# Shaping a nanobody against a DRBM domain protein

The target is a DRBM domain-containing protein from the fungus Sistotremastrum, and the sequence used here may be just one domain of it.

Target sequence: MADFKAVILGHTFVSSTQKPYVTQLTELAAQNRVTLEWAEVREGPEQTTIWYCYPIVNGQAWASYNQAGSSKKEAKEKSAAETVRMLRRSNGGK

Starting nanobody (VHH): QVQLVESGGGLVQAEGSLRLSCLVSGDVFINVLMGWYRQAPGKQREFVARIIDEDRINYADSVRGRFTISKDNSKKTLYLQMGSLQPEDTAVYYCRLMLRYDYWGQGTQVTVSS

This is the structural model for those sequences.
């Protein structure tokens, strides 16, 4: 649990249109034998659907990093980026 | 497995108050998205309130200012404090836990008489 947060804090993420944060986190989780899954929550009628996504790490929900989007893909990518951003902010920018 | 058990429903006069409880069994309660939904006869189920923690709460416009959602982590219990109840609030109220899969309780009936 604390191990994956420490792993994220120690990793250098890249800002690239070719490598989304979801992909980077998925690779990092696999490299560290962490099970990374995602909550994907649909809300609203079909024409105004909002998706909420957040990580599930070794079976534990990380809803603190919940993000919304007009698609699952968008919400998941935002949540992945938010996870990295919030952990680094909590660590005082180190 | 996660199980949700609602309680606290009943019959109440208009302008009255009720508190609904949803007891969560299982290992998942902290830092998970939960909410309350309701369904009146002949209508679609509708969103009432949603919570992650005390800083991340959302309400439907129809209940804002009258209802309060909260969690007690030590009791693994989700609450809905309902005040200023009106006949239009009459419905079956459902607890929802939103993870990879949706978990729903069986519902508790709230009936508001005029």
């Amino acid at each position: 649990m604390a191990d994956f947060k420490a792993v994220i804090l120690g990793h250098t993420f890249v800002s690239s249109t070719q490598k989304p944060y979801v992909t980077q986190l998925t690779e990092l989780a696999a490299q560290n034998r962490v099970t990374l899954e995602w909550a994907e929550v649909r809300e609203g009628p079909e024409q105004t659907t909002i998706w909420y996504c957040y990580p599930i790490v070794n079976g534990q929900a990380w809803a603190s990093y919940n993000q919304a989007g007009s698609s699952k893909k968008e919400a998941k990518e935002k949540s992945a980026a938010e996870t990295v951003r919030m952990l680094r902010r909590s660590n005082g920018g180190k | 497995q996660v199980q949700l058990v609602e309680s606290g429903g009943g019959l109440v006069q208009a302008e009255g108050s009720l508190r609904l409880s949803c007891l969560v069994s299982g290992d998942v309660f902290i830092n998970v998205l939960m909410g309350w939904y309701r369904q009146a006869p002949g209508k679609q189920r509708e969103f009432v309130a949603r919570i992650i923690d005390e800083d991340r709460i959302n309400y439907a416009d129809s209940v804002r200012g009258r209802f309060t959602i909260s969690k007690d982590n030590s009791k693994k219990t989700l609450y809905l404090q309902m005040g200023s109840l009106q006949p239009e609030d009459t419905a079956v109220y459902y607890c929802r836990l939103m993870l990879r899969y949706d978990y729903w309780g069986q519902g508790t009936q709230v009936t508001v008489s005029s």

Numbering runs sequentially along each chain and follows no antibody scheme. The site combines a surface of strands, carrying Glu37, Val41, Glu43, Tyr52, Tyr54 and Ile56, with a loop that includes Ala61, Trp62, Ala63, Ser64 and Asn66. It offers acidic groups, aromatic rings, aliphatic side chains and exposed backbone.

All structures here are predicted, and every change in binding is a computational model's judgement of them, not a measurement. Each mutant is made from, and compared with, the best design so far, called the template.

## 1. I52V

The binder's Ile52, in CDR2, rests against the target's Ala63 and Asn66. The I52V change is predicted to help binding, and it enters the template. Valine, shorter by a methyl group, keeps Ala63 and lets go of Asn66, so a compact side chain probably fits more easily beside this loop.

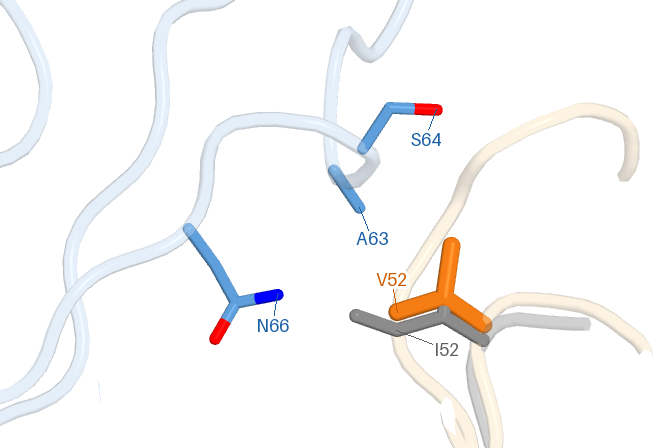
I52V beside target Ala63, Ser64 and Asn66, with the old side chain gray, the new one orange and the target's residues blue. Only one of the repeated predictions is pictured each time, with dashes for its possible hydrogen bonds; the text counts only contacts that most of the models share.

## 2. V52M

Val52, which touches the target's Ala63, now becomes methionine. For this mutant, predicted affinity falls sharply, and valine stays. The model finds no reliable way to dock it, which suggests there is little room for a long side chain.

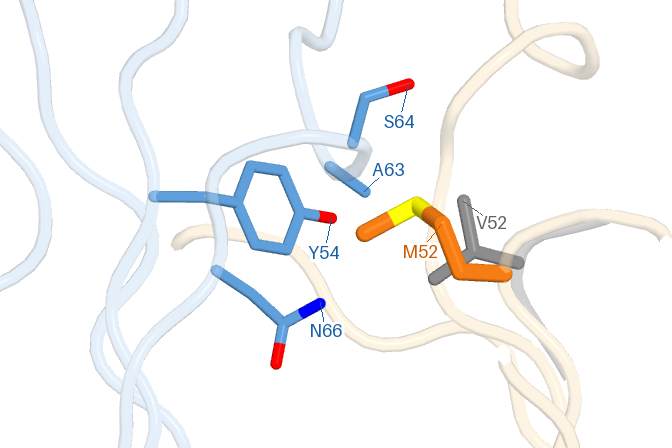
V52M laid onto the template's pose, near target Tyr54, Ala63, Ser64 and Asn66.

## 3. L99N and R100E

In CDR3, Leu99 lies against the target's Tyr54, Ile56 and Ala61, while Arg100 forms a salt bridge with the target's Glu37. From what the model says, L99N with R100E likely diminishes binding greatly, and both are dropped. No dependable complex emerges. Glutamate may repel Glu37, but its effect cannot be separated from that of the asparagine.

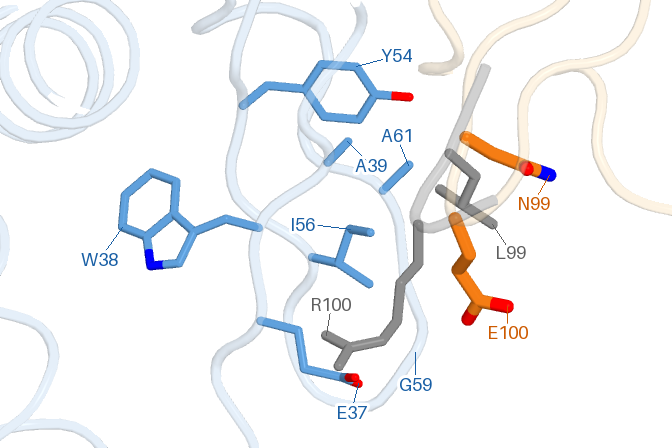
L99N and R100E near target Glu37, Tyr54, Ile56 and Ala61.

## 4. L33F and R56K

Leu33 in CDR1 touches the target's Tyr54, and Arg56 in CDR2 hydrogen-bonds to the backbone of the target's Ser64. The double mutant is a predicted regression from the template and is set aside. Phe33 spreads over the target's Val41, Tyr52, Tyr54, Ala63 and Asn66, while Lys56 touches Ser64 without the hydrogen bond. Either crowding or the lost bond could be responsible. Broader contact need not mean a better fit.

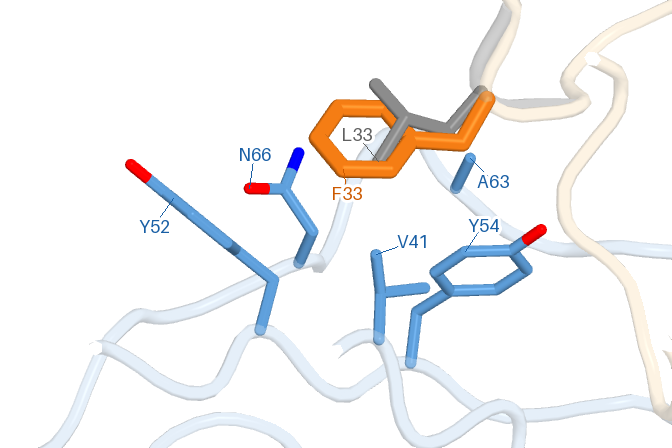
L33F among target Val41, Tyr52, Tyr54, Ala63 and Asn66.

## 5. L99S

Serine replaces Leu99, which contacts the target's Tyr54, Ile56 and Ala61. L99S makes predicted binding stronger and joins the template. Ser99 only grazes the target's Ala39, Glu40, Tyr54 and Ile56, so the contacts do not explain the gain. Perhaps a smaller residue lets CDR3 settle more comfortably.

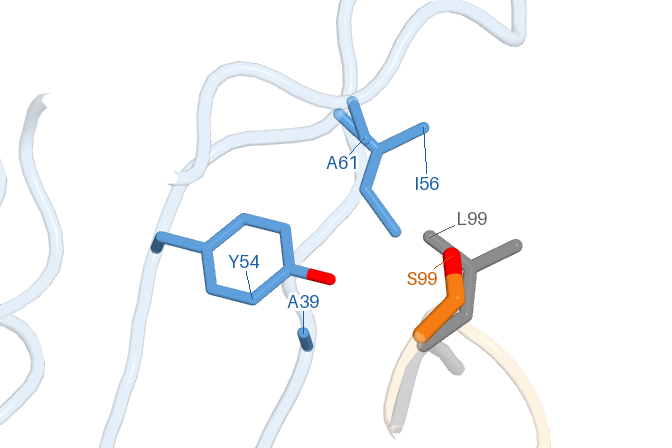
L99S near target Ala39, Tyr54, Ile56 and Ala61.

## 6. N31K and R100F

Asn31 in CDR1 nestles along the target loop from Ala61 to Ser64, hydrogen-bonding to Ala63 and Ser64, and Arg100 pairs with the target's Glu37. Changing them to lysine and phenylalanine badly hurts modelled binding, so the template stands. The mutant cannot be placed with confidence. Both edits threaten polar contacts, and either could account for the loss.

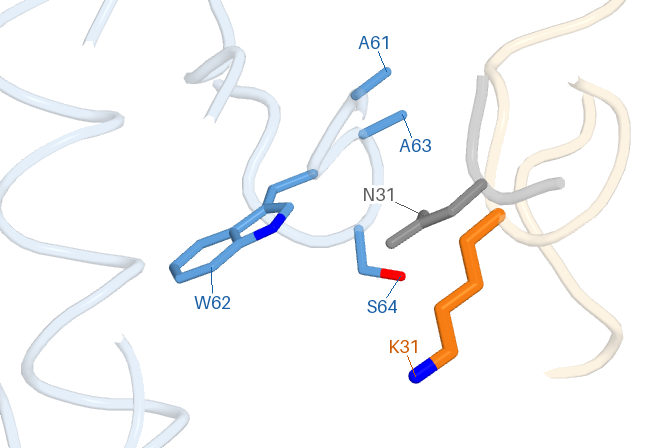
N31K beside target Ala61, Trp62, Ala63 and Ser64.

## 7. R100L

Arg100, the salt-bridge partner of the target's Glu37, becomes leucine. Computed affinity falls relative to the template, which keeps arginine. Leu100 lies against the target's Glu37 and Ile56, and in this sequence the nonpolar contact apparently fails to repay the lost charge.

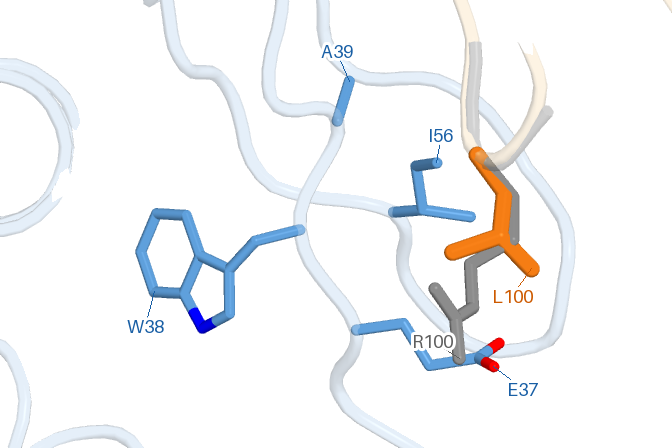
R100L near target Glu37, Trp38, Ala39 and Ile56.

## 8. Y101R

Tyr101 in CDR3 has no lasting contact with the target. According to the model, Y101R likely has little effect on binding, and the template is unchanged. Arg101 makes no persistent contact either, consistent with a position outside the interface.

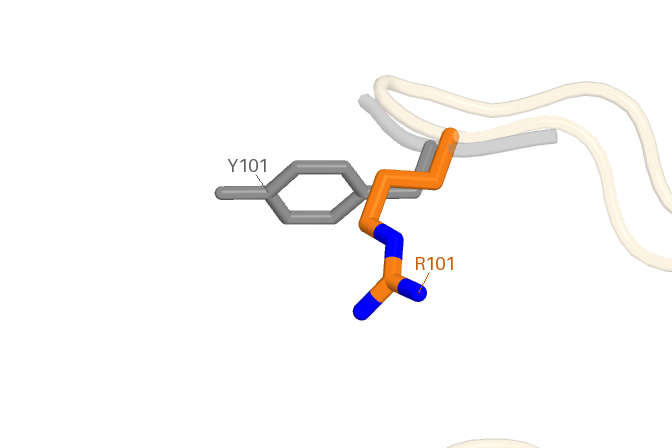
Y101R, with no target residue close enough to be drawn.

## 9. L33P and R56K

Proline replaces Leu33, which rests on the target's Tyr54, and lysine replaces Arg56, which bonds to the target's Ser64. The result is a large predicted regression, and neither edit is kept. No convincing docking appears. Proline lacks a backbone NH and could distort CDR1, though the pair does not isolate that effect.

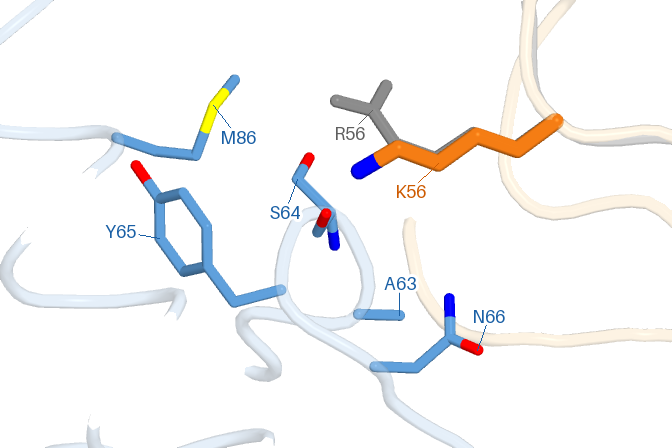
R56K laid onto the template's pose, near target Ala63, Ser64, Asn66 and Met86.

## 10. N31K and V52A

Asn31 hydrogen-bonds to the target loop, where Val52 also touches Ala63. Together, N31K and V52A make predicted binding much weaker and are discarded. Lys31 merely brushes the target's Ala61 and Ala63, while Ala52 still reaches Ala63. Elsewhere, the binder's Asp53 gains a hydrogen bond to target Ser64, and Arg100 stops packing against target Glu37. Loss of the Asn31 bonds is a plausible cause, but alanine may contribute.

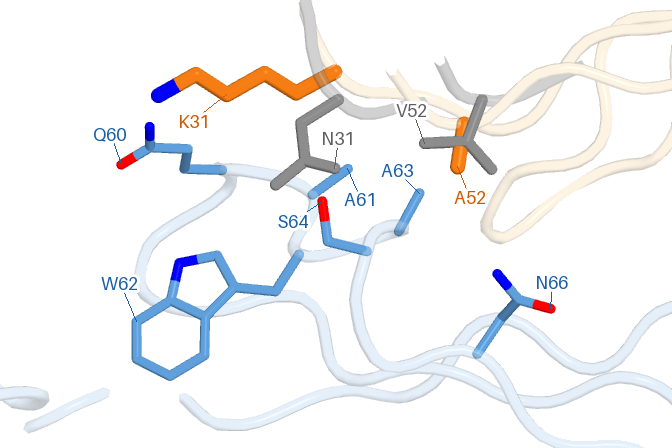
N31K and V52A near target Ala61, Trp62, Ala63, Ser64 and Asn66.

## 11. R56N

Arg56 leans on the target's Ser64 and bonds to its backbone. The R56N change is about neutral for predicted binding, and arginine remains. Asn56 holds no steady contact, so the arginine's hydrogen bond seems to be worth little, as is common where water competes.

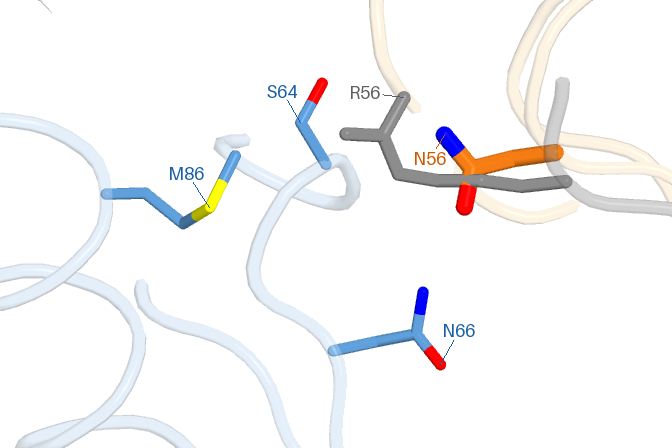
R56N near target Ser64, Asn66 and Met86.

## 12. D53W

Asp53 in CDR2, which only skims the target's Ser64, becomes tryptophan. Expected affinity falls steeply, and the edit is rejected. The model settles on no clear binding mode. So light a contact hardly explains the loss, but the bulky ring may clash or reshape CDR2.

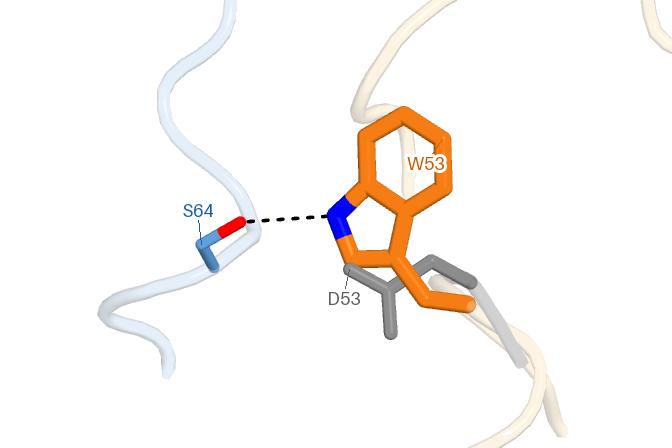
D53W beside target Ser64.

## 13. I30V and S99L

Ile30 in CDR1 grazes the target's Ala61, and Ser99 sits lightly over the target's strands. The model indicates that I30V with S99L likely diminishes binding, so both are left behind. Val30 has no stable contact, and Leu99 presses on the target's Ile56 and Ala61. This agrees with the earlier preference for serine, although I30V may share the cost.

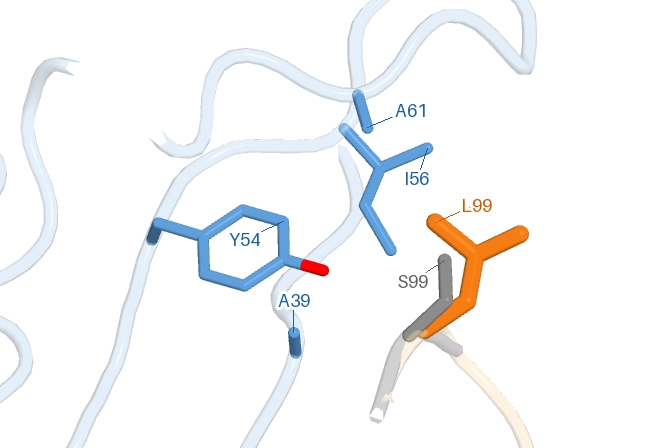
S99L near target Ala39, Tyr54, Ile56 and Ala61.

## 14. R50A

Arg50 in CDR2 lies against the target's Tyr52, hydrogen-bonds to it and, in this template, forms a salt bridge with the target's Glu43. R50A is a severe computed regression, and arginine stays. No trustworthy complex is predicted, presumably because alanine has neither the reach nor the polar groups for these interactions.

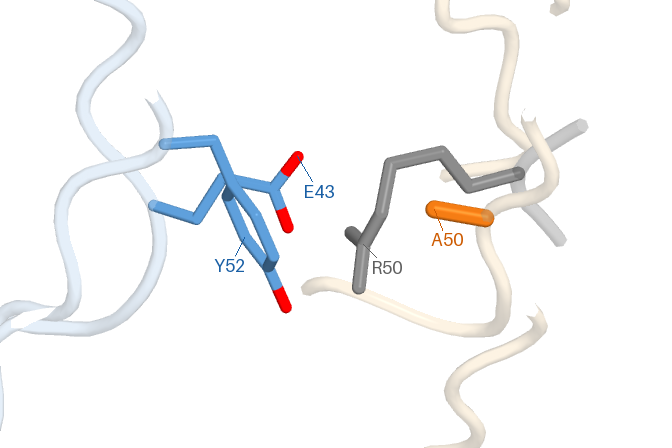
R50A near target Glu43 and Tyr52.

## 15. N31S

Asn31 bonds to the backbone of the target's Ala63 and Ser64, and to the Ser64 side chain. N31S makes modelled binding far weaker and is not adopted. The mutant has no well-defined placement. Serine is also polar, so this single edit suggests that the loop needs the length and the donor and acceptor geometry of asparagine's amide.

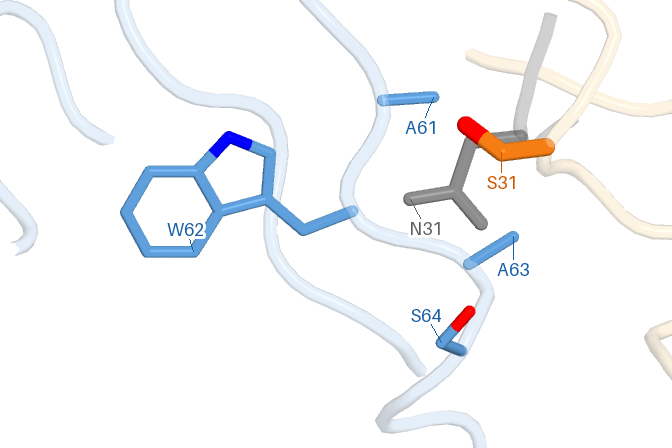
N31S beside target Ala61, Trp62, Ala63 and Ser64.

## 16. L33I and V52L

Leu33 meets the target's Tyr54, and Val52 meets the target's Ala63. The change to isoleucine and leucine is predicted to hurt binding greatly, and the template holds. Docking becomes uncertain although both residues stay aliphatic. Extra bulk at 52 would fit the methionine result, but altered branching at 33 could matter too.

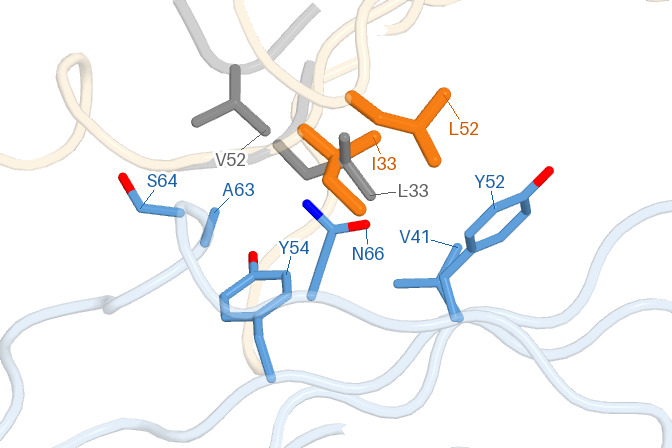
L33I and V52L near target Val41, Tyr52, Tyr54, Ala63 and Asn66.

## 17. R100L and Y101R

Leucine replaces Arg100, which pairs with the target's Glu37, and arginine replaces Tyr101, which has no steady partner. Predicted affinity rises, and both edits enter the template. Leu100 contacts the target's Glu37 and Ile56, while Arg101 remains unengaged.

Separately, R100L is unfavorable and Y101R neutral, with these same contacts, so the contacts do not explain the gain. One possibility is that Arg101 restores positive charge near an acidic surface while leucine adds nonpolar packing.

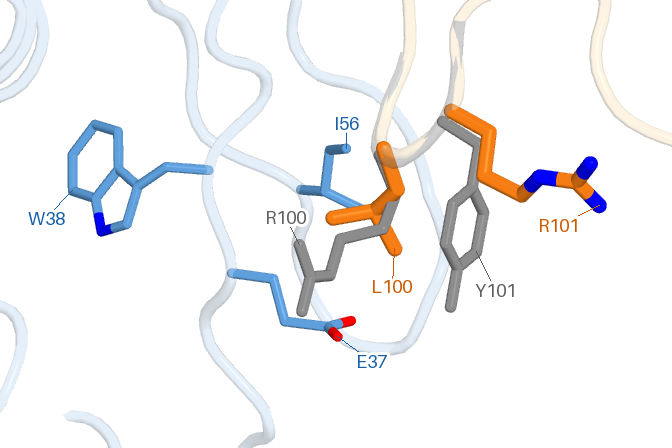
R100L and Y101R near target Glu37, Trp38 and Ile56.

## 18. R56Q

Arg56 still touches the target's Ser64 and bonds to its backbone. From what the model says, R56Q likely leaves binding about the same, so the template keeps arginine. Gln56 retains the backbone bond and adds a hydrogen bond to the target's Asn66. As with asparagine, polar contacts here appear to count for little.

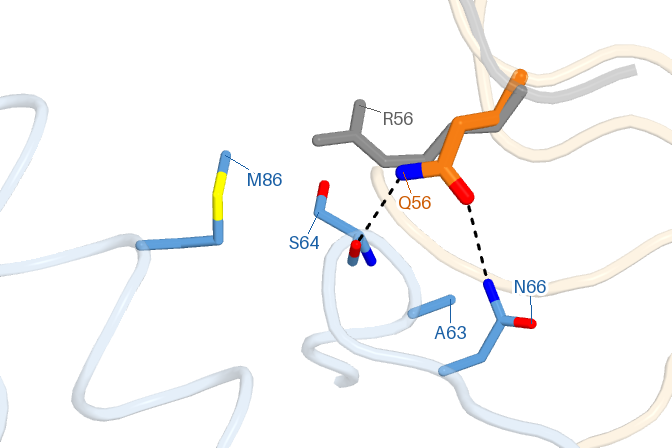
R56Q near target Ala63, Ser64, Asn66 and Met86.

## 19. R50K

Arg50, which packs against and hydrogen-bonds to the target's Tyr52, becomes lysine. This is a large predicted regression from the template and is not kept. Lys50 touches Tyr52 without the hydrogen bond. The binder's Asn31 also loses its packing against target Trp62 and Ala63, along with a bond to the Ala63 backbone. Charge alone seems insufficient, and arginine's flat guanidinium group may help to position the whole binder.

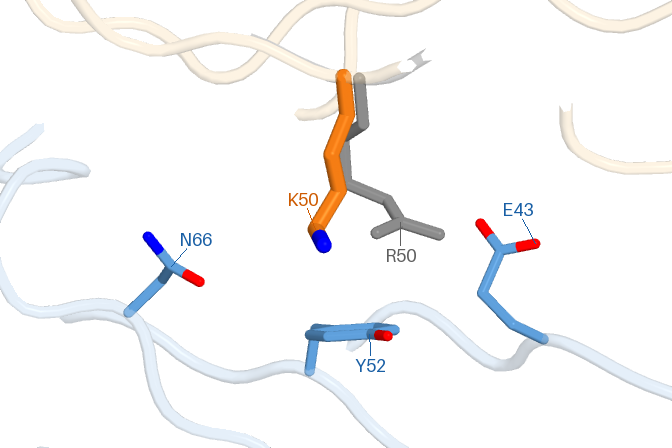
R50K near target Glu43, Tyr52 and Asn66.

## The final design and what the target wants

The best design carries I52V, L99S, R100L and Y101R. It is predicted to bind far better than the starting nanobody, and its interface is modelled with confidence.

Final sequence: QVQLVESGGGLVQAEGSLRLSCLVSGDVFINVLMGWYRQAPGKQREFVARIVDEDRINYADSVRGRFTISKDNSKKTLYLQMGSLQPEDTAVYYCRLMSLRDYWGQGTQVTVSS

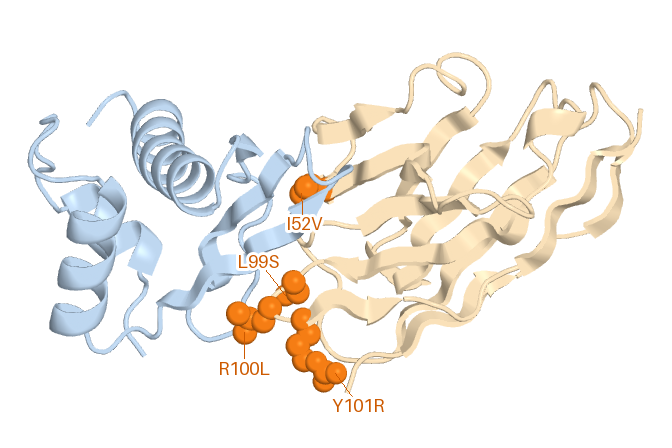
The final complex, with the target pale blue, the binder pale orange and the side chains that differ from the start as orange spheres.

The predictions favor a binder anchored by Asn31, bonded to the target loop at Ala63 and Ser64, and by Arg50, bonded to the target's Tyr52. Even similar replacements fare poorly at both. The binder's Tyr37 and Arg96 engage target Glu43, its Met98 meets target Val41 and Tyr54, and its Val32 meets target Ala61, but no mutant tests these positions.

Around the anchors, the model prefers compact valine at 52 and serine over leucine at 99. Leu33, against the target's Tyr54, is best retained, though its replacements appear only in double mutants. Leucine at 100 is favored when Arg101 accompanies it, and position 56 tolerates asparagine or glutamine. The predictions argue against bulk at 52 or 53, and against removing the positive charge at 100 without supplying one next door.